Client: The target is the anti-sigma factor antagonist from Agathobacter: MIENYIKEADRVTYLMPKEVDHHCAGQIIAELDALIEGCGVRKIVFDMKQTEFMDSSGIGVIIGRTKKLKYFNDSSVSVCNMSDRVDKLLKCAGIYTIVHKL

The starting minibinder is: SDDEDVAPGISSRRVERLARRHAAELMPELREVAATGGKREVHRAAERLGERIIDRIEREGERLTPDQRRVAIDAAAAELLLRLLEEN

Predicted starting complex, target first:
Amino acid sequence: MIENYIKEADRVTYLMPKEVDHHCAGQIIAELDALIEGCGVRKIVFDMKQTEFMDSSGIGVIIGRTKKLKYFNDSSVSVCNMSDRVDKLLKCAGIYTIVHKL
Amino acid sequence: SDDEDVAPGISSRRVERLARRHAAELMPELREVAATGGKREVHRAAERLGERIIDRIEREGERLTPDQRRVAIDAAAAELLLRLLEEN
């Protein structure tokens, strides 16, 4: 099994792909939900270092995981390593009001 | 879902197309919230409108599992936010 993340205790750093869209959103959701529900993950860092594009499905992944983790105390969702393009997209779409920019 | 390797909880491409159409119809309400509120209020409205979109789609005959519904709502909320960005 090839993993797109590094897990350290209750934190996962997930390496987002070059294009975060409807083609990959389902796999990302399945992997993260299994970690939250089955492995006690409470802190997710979306690592955007490879990411050049996101559509509504990709942004929906971030929104949905933030909503899911709000059921737990001491949870967080963060994003890091955004290109200028992705940073502007997330800022203008208001995503930084619901996730931590690292 | 329509995609062969899609994990449980992803909505079908038909639901995605319907959601985009309904999102366009609800943009005036989101624009009004954006004119009078801050970004947190816009996000809350986008999520509420996303839920309303999916409720309409289900009333029109689409059947979604609870997981599919949650994913569809999140994607619909994101679609509304992206449309708002493109207008600014």
């Amino acid at each position: 099994m090839i993993e797109n993340y590094i897990k350290e205790a209750d934190r996962v750093t997930y390496l987002m792909p070059k294009e975060v869209d409807h083609h990959c959103a389902g796999q990302i959701i399945a992997e993260l939900d299994a970690l939250i529900e089955g492995c006690g993950v409470r802190k997710i860092v979306f690592d955007m270092k490879q990411t050049e594009f996101m559509d509504s499905s990709g942004i929906g992944v971030i929104i949905g995981r933030t909503k899911k983790l709000k059921y737990f105390n001491d949870s967080s969702v963060s994003v890091c390593n955004m290109s200028d393009r992705v940073d502007k997209l997330l800022k203008c779409a208001g995503i930084y009001t619901i996730v931590h920019k690292l | 879902s329509d995609d062969e390797d899609v994990a449980p909880g992803i909505s079908s491409r038909r639901v995605e197309r319907l959601a985009r159409r309904h999102a366009a119809e609800l943009m005036p309400e989101l624009r009004e919230v954006a004119a009078t509120g801050g970004k947190r209020e816009v996000h809350r409205a986008a999520e509420r409108l996303g839920e309303r979109i999916i409720d309409r789609i289900e009333r029109e005959g689409e059947r979604l599992t609870p997981d599919q519904r949650r994913v569809a709502i999140d994607a619909a909320a994101a679609e509304l936010l992206l449309r708002l960005l493109e207008e600014n």

Consultant: Every structure and outcome here comes from computation, not from laboratory measurement.

Client: Quick check on changing the binder's leucine 82 to arginine: predicted gain, loss, or wash?

Consultant: A large loss. Leu82, on helix 3, rests against the target's Asp55, Ser56 and Ile59. With arginine, no reliable complex is predicted. Despite the nearby aspartate, this spot probably needs a nonpolar side chain.

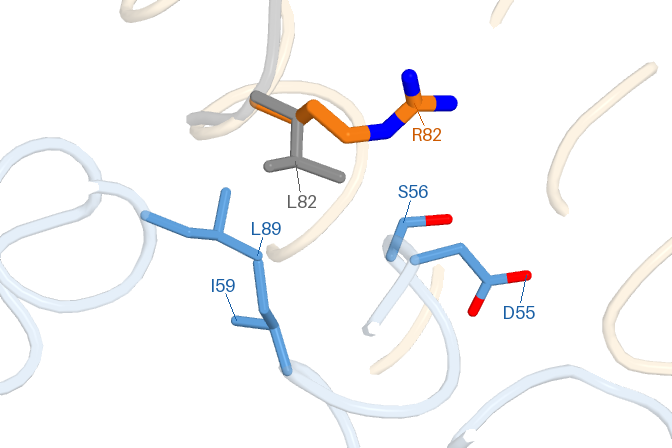
Leucine 82 to arginine, with the old side chain gray, the new one orange, and target Asp55, Ser56, Ile59 and Leu89 blue. Dashes in these pictures mark polar contacts in a single prediction; a bond that most other predictions lack is treated as absent in the text.

Client: Your verdict on isoleucine 10 to tyrosine: a help, a hindrance, or neither for predicted binding?

Consultant: A help, and this becomes the current lead. In the binder's loop, Ile10 only grazes target Ala25 and Gly26. Tyrosine reaches target Ile29, plausibly covering more nonpolar surface with its ring.

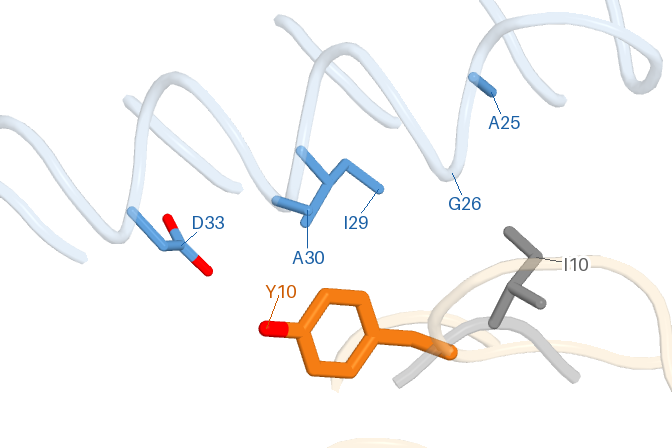
Isoleucine 10 to tyrosine, beside target Ala25, Gly26 and Ile29.

Client: Is the alanine 78 to serine variant predicted to bind worse than the current lead?

Consultant: Yes, far worse. Ala78, on helix 3, nestles against target Ser56 and Ile59, and the serine variant cannot be placed with confidence. Burying a hydroxyl without a good partner may be the cost.

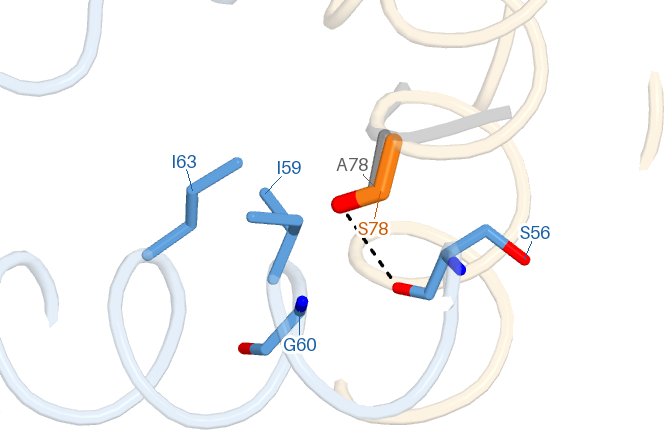
Alanine 78 to serine, beside target Ser56, Ile59, Gly60 and Ile63.

Client: Valine 71 to asparagine: gain, loss, or wash in the predictions?

Consultant: A large gain, and it is kept. This helix 3 position still touches target Ile29, and the amide adds a hydrogen bond to target Arg65. The binder's loop also settles in, with Ala7 meeting target Gly26 and Tyr10 meeting target His22 and Ala25, although binder Arg13 loses its hydrogen bond to His22. Both the new bond and the loop packing may contribute.

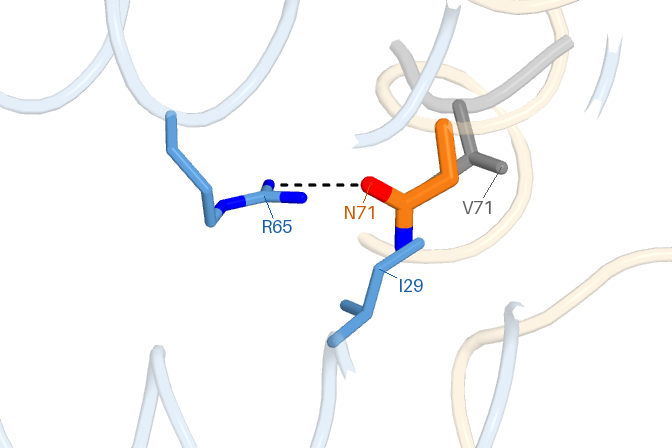
Valine 71 to asparagine, beside target Ile29 and Arg65.

Client: Is aspartate 74 to glutamine expected to help binding, hinder it, or neither?

Consultant: Hinder it, severely. Asp74, on helix 3, lies over target Gly60, Ile63 and Gly64 and forms a salt bridge with target Lys67. Neutral glutamine yields no dependable pose, suggesting that the charge matters.

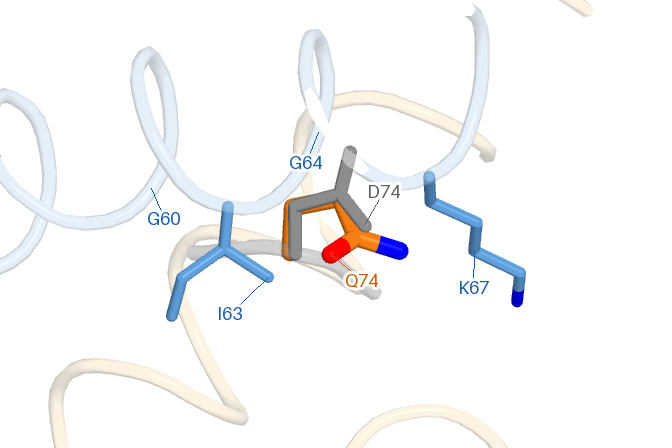
Aspartate 74 to glutamine, beside target Gly60, Ile63, Gly64 and Lys67.

Client: Does isoleucine 73 to valine make modelled binding worse?

Consultant: No, it is about equivalent, so isoleucine stays. Although on helix 3, neither side chain makes lasting contact with the target.

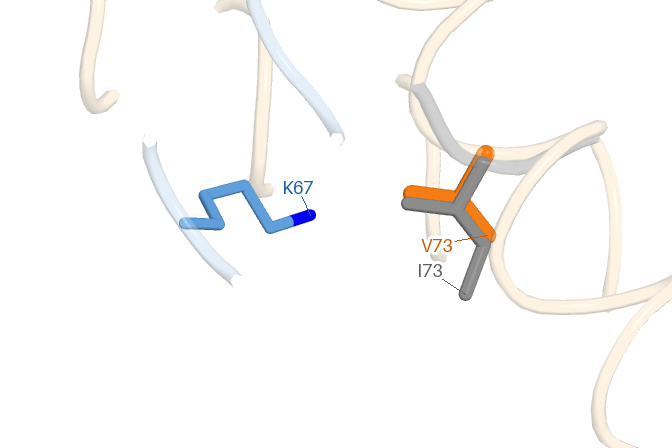
Isoleucine 73 to valine, with target Lys67.

Client: Quick check on serine 12 to leucine: computed gain, loss, or wash?

Consultant: A large loss. In the loop, Ser12 brushes target His22, while leucine merely brushes target Ser57. Binder Ala7 comes away from target Gly26, and Tyr10 from target His22 and Ala25, so the added bulk seems to unseat the loop.

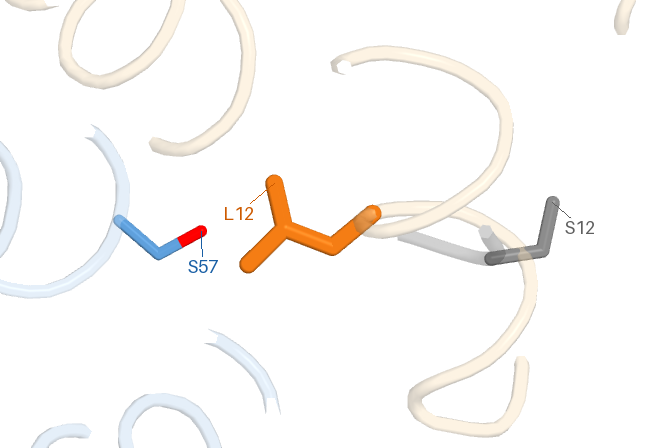
Serine 12 to leucine, beside target Ser57.

Client: Your verdict on aspartate 74 to methionine: help, hindrance, or neither?

Consultant: A major hindrance to predicted binding. Methionine still touches target Gly60, Ile63, Gly64 and Lys67, but cannot form the salt bridge. Apparently neither that packing nor a new hydrogen bond from binder Glu16 to target Ser57 replaces the charge pair.

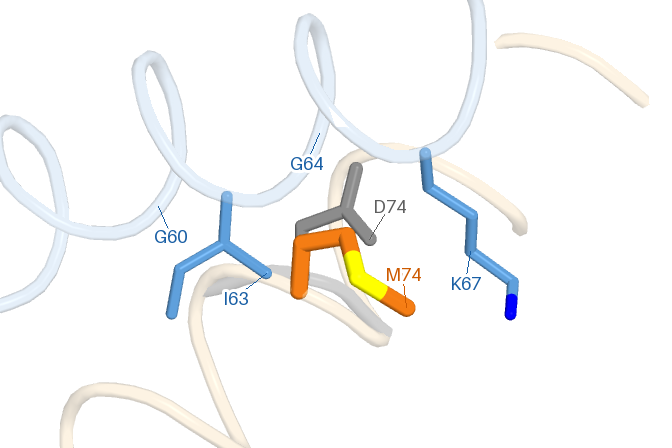
Aspartate 74 to methionine, beside target Gly60, Ile63, Gly64 and Lys67.

Client: Is asparagine 71 to tyrosine predicted to be worse than the current lead?

Consultant: Yes, much worse. Tyrosine keeps the contact with target Ile29 but drops the bond to Arg65. The binder's loop suffers too: Ala7 leaves target Gly26, and hydrogen bonds vanish from Tyr10 to target Ser57 and from the Ser11 backbone to target His22. The ring may crowd the loop.

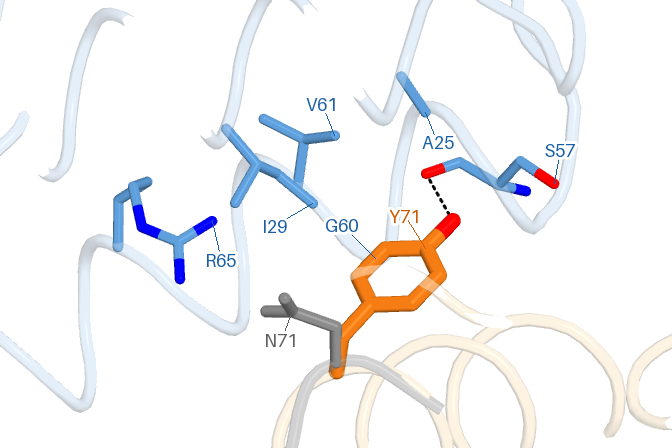
Asparagine 71 to tyrosine, beside target Ala25, Ile29, Ser57 and Arg65.

Client: Leucine 85 to valine: predicted gain, loss, or wash?

Consultant: A gain, and it is carried forward. Leu85, on helix 3, touches target Cys92, whereas valine touches Ala93 as well. The shorter, branched side chain may fit this surface more snugly, though binder Ser11 loses its backbone hydrogen bond to target His22.

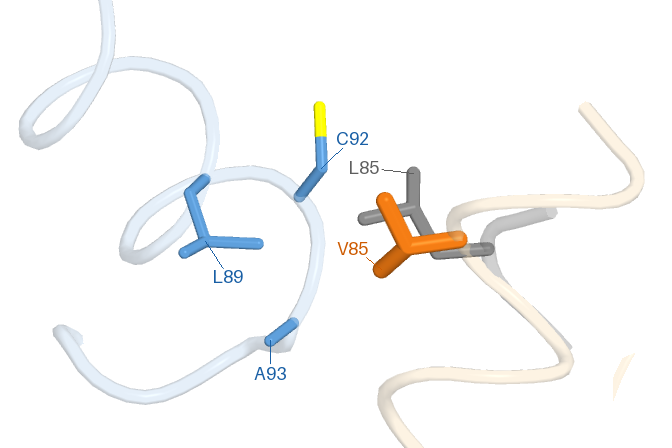
Leucine 85 to valine, beside target Leu89, Cys92 and Ala93.

Client: Would you call serine 11 to phenylalanine a help, a hindrance, or neither for modelled binding?

Consultant: A help, so it joins the current lead. Ser11 has no stable contact at this step, while Phe11 leans on target His22 and restores the backbone hydrogen bond, probably anchoring the loop. Binder Arg20 also gains a salt bridge with target Asp55. Binder Asn71 loses its bond to target Arg65, so that bond appears dispensable.

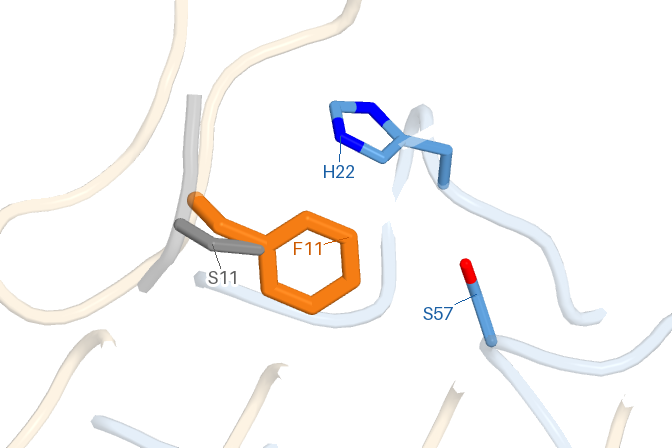
Serine 11 to phenylalanine, beside target His22 and Ser57.

Client: Is the serine 12 to tryptophan variant expected to bind worse?

Consultant: Yes, far worse. Where serine only skims target His22, tryptophan spreads over His22, Ala25, Gly26, Ile29 and Ser57, and binder Asn71 regains its bond to target Arg65. But binder Ala7 and Tyr10 lose the same contacts as with leucine here. Tryptophan seems to take surface that its neighbours use better.

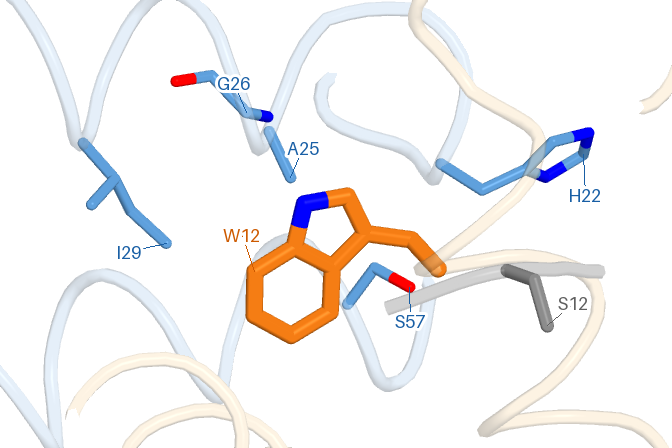
Serine 12 to tryptophan, with the old binder laid onto the new pose, beside target His22, Ala25, Gly26, Ile29 and Ser57.

Client: Quick check on alanine 7 to leucine: computed gain, loss, or wash?

Consultant: A wash, so alanine stays. Leucine extends this loop contact from target Gly26 to Gln27, and binder Glu16 and Asn71 gain hydrogen bonds to target Ser57 and Arg65, respectively. The contacts don't explain why no benefit follows.

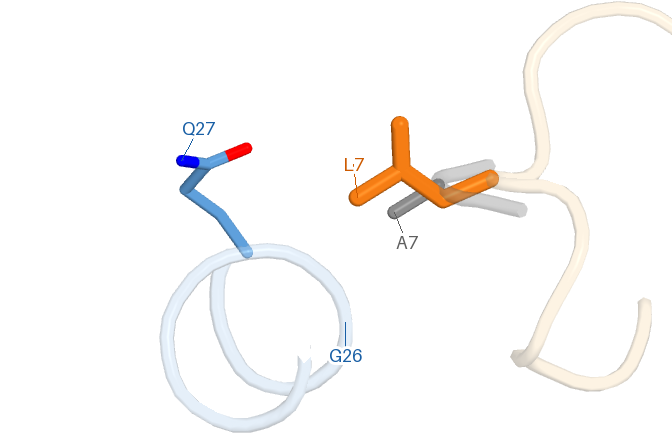
Alanine 7 to leucine, beside target Gly26 and Gln27.

Client: And alanine 78 to glycine: help, hindrance, or neither for predicted binding?

Consultant: Neither, really, and alanine is retained. Glycine turns the packing against target Ser56 and Ile59 into a light touch on those and Ile63, while binder Leu82 loses contact with target Ser56 and Leu89. A small gap seems easier to tolerate than serine's hydroxyl.

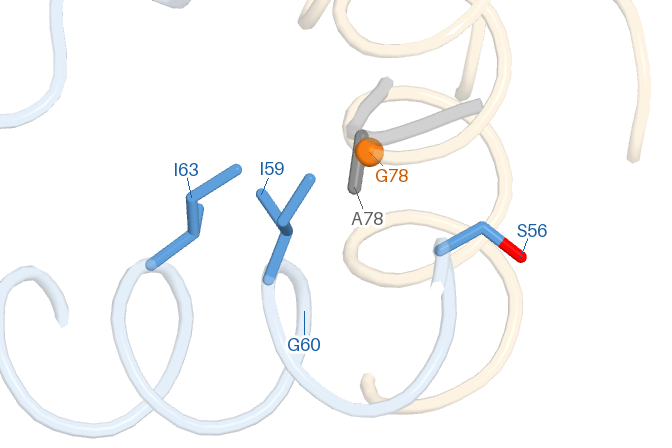
Alanine 78 to glycine, beside target Ser56, Ile59, Gly60 and Ile63.

Client: Does arginine 40 to glutamine weaken computed binding?

Consultant: No, it is roughly equivalent, and arginine remains. Arg40, on helix 2, lies against target Thr97 and hydrogen bonds to its backbone. Glutamine hardly reaches Thr97, so that interaction probably adds little.

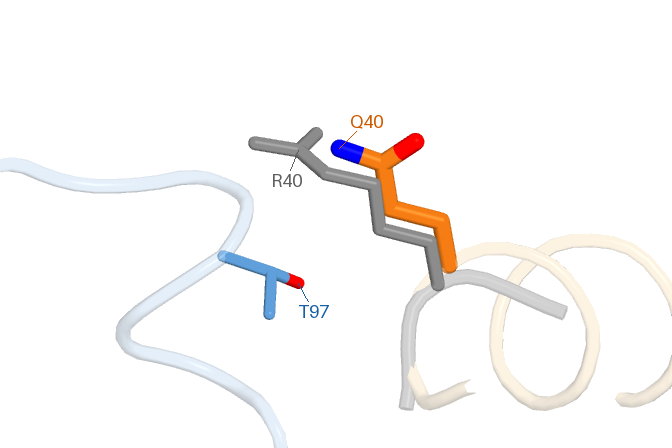
Arginine 40 to glutamine, beside target Thr97.

Client: Alanine 78 to histidine: predicted gain, loss, or wash?

Consultant: A large loss, with no trustworthy pose. Where alanine's methyl fits against target Ser56 and Ile59, a polar ring likely finds too little room.

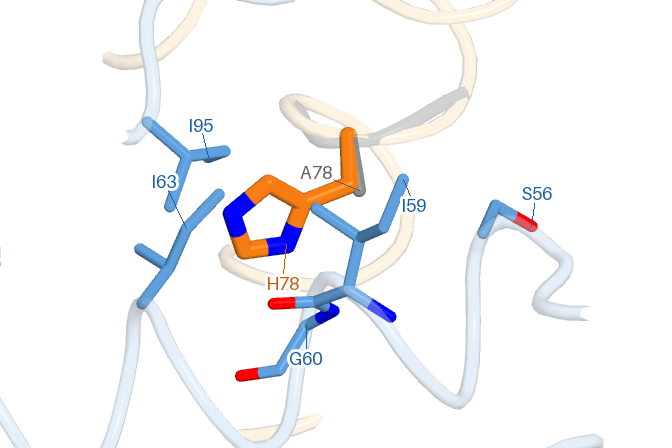
Alanine 78 to histidine, with the variant laid onto the earlier design's pose, beside target Ser56, Ile59, Ile63 and Ile95.

Client: Your verdict on leucine 26 to alanine: help, hindrance, or neither in the predictions?

Consultant: Neither, so leucine stays. This helix 1 position has no consistent contact with the target before or after the change.

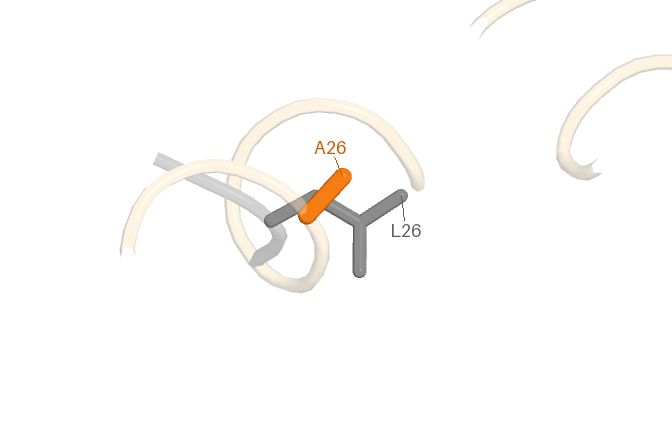
Leucine 26 to alanine, with no target residue close enough to draw.

Client: Is histidine 43 to phenylalanine predicted to bind worse than the current lead?

Consultant: No, about the same, and histidine stays. From helix 2, either ring sits against target Ile63 and Ile98, suggesting that histidine's polar atoms are not needed there.

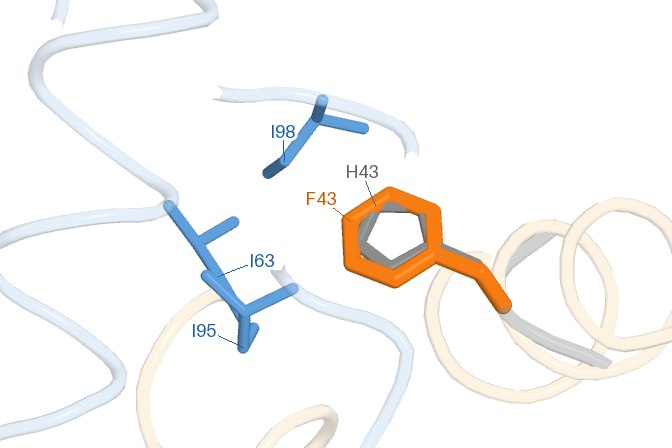
Histidine 43 to phenylalanine, beside target Ile63, Ile95 and Ile98.

Client: Which design ranks highest overall?

Consultant: The one combining isoleucine 10 to tyrosine, serine 11 to phenylalanine, valine 71 to asparagine and leucine 85 to valine. It is predicted to bind far better than the start, with a confidently modelled interface.

Its sequence is: SDDEDVAPGYFSRRVERLARRHAAELMPELREVAATGGKREVHRAAERLGERIIDRIEREGERLTPDQRRNAIDAAAAELLLRLVEEN

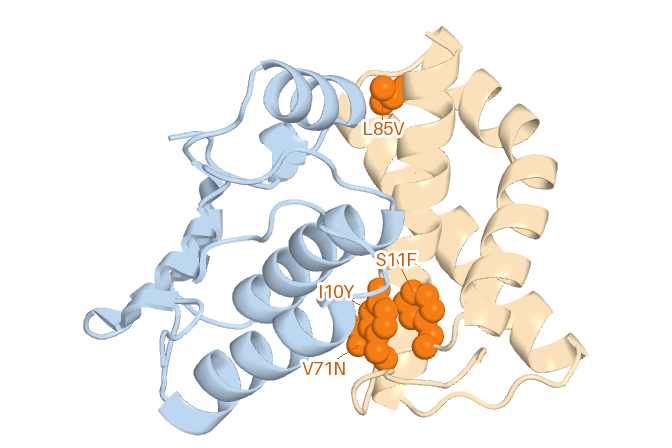
The whole final complex, with the target pale blue, the binder pale orange, and side chains that differ from the start as orange spheres.

Client: So what does this target want from a binder?

Consultant: The predictions favor a close-fitting helix 3. That means a negative charge at 74 for target Lys67, alanine or glycine at 78 and leucine at 82 near target Ser56 and Ile59, and compact valine at 85 against target Cys92 and Ala93. At 71, near target Ile29 and Arg65, they prefer a modest polar side chain, asparagine.

In the binder's loop, they favor aromatic rings at 10 and 11, facing target His22 and Ile29, with small serine at 12. Positions 7, 26, 40, 43 and 73 tolerate the changes tried without benefiting.

They argue against neutralizing 74, putting a hydroxyl or ring at 78, or placing arginine at 82. They also disfavor bulk at 12 or 71, which appears to cost the loop its hold on the target.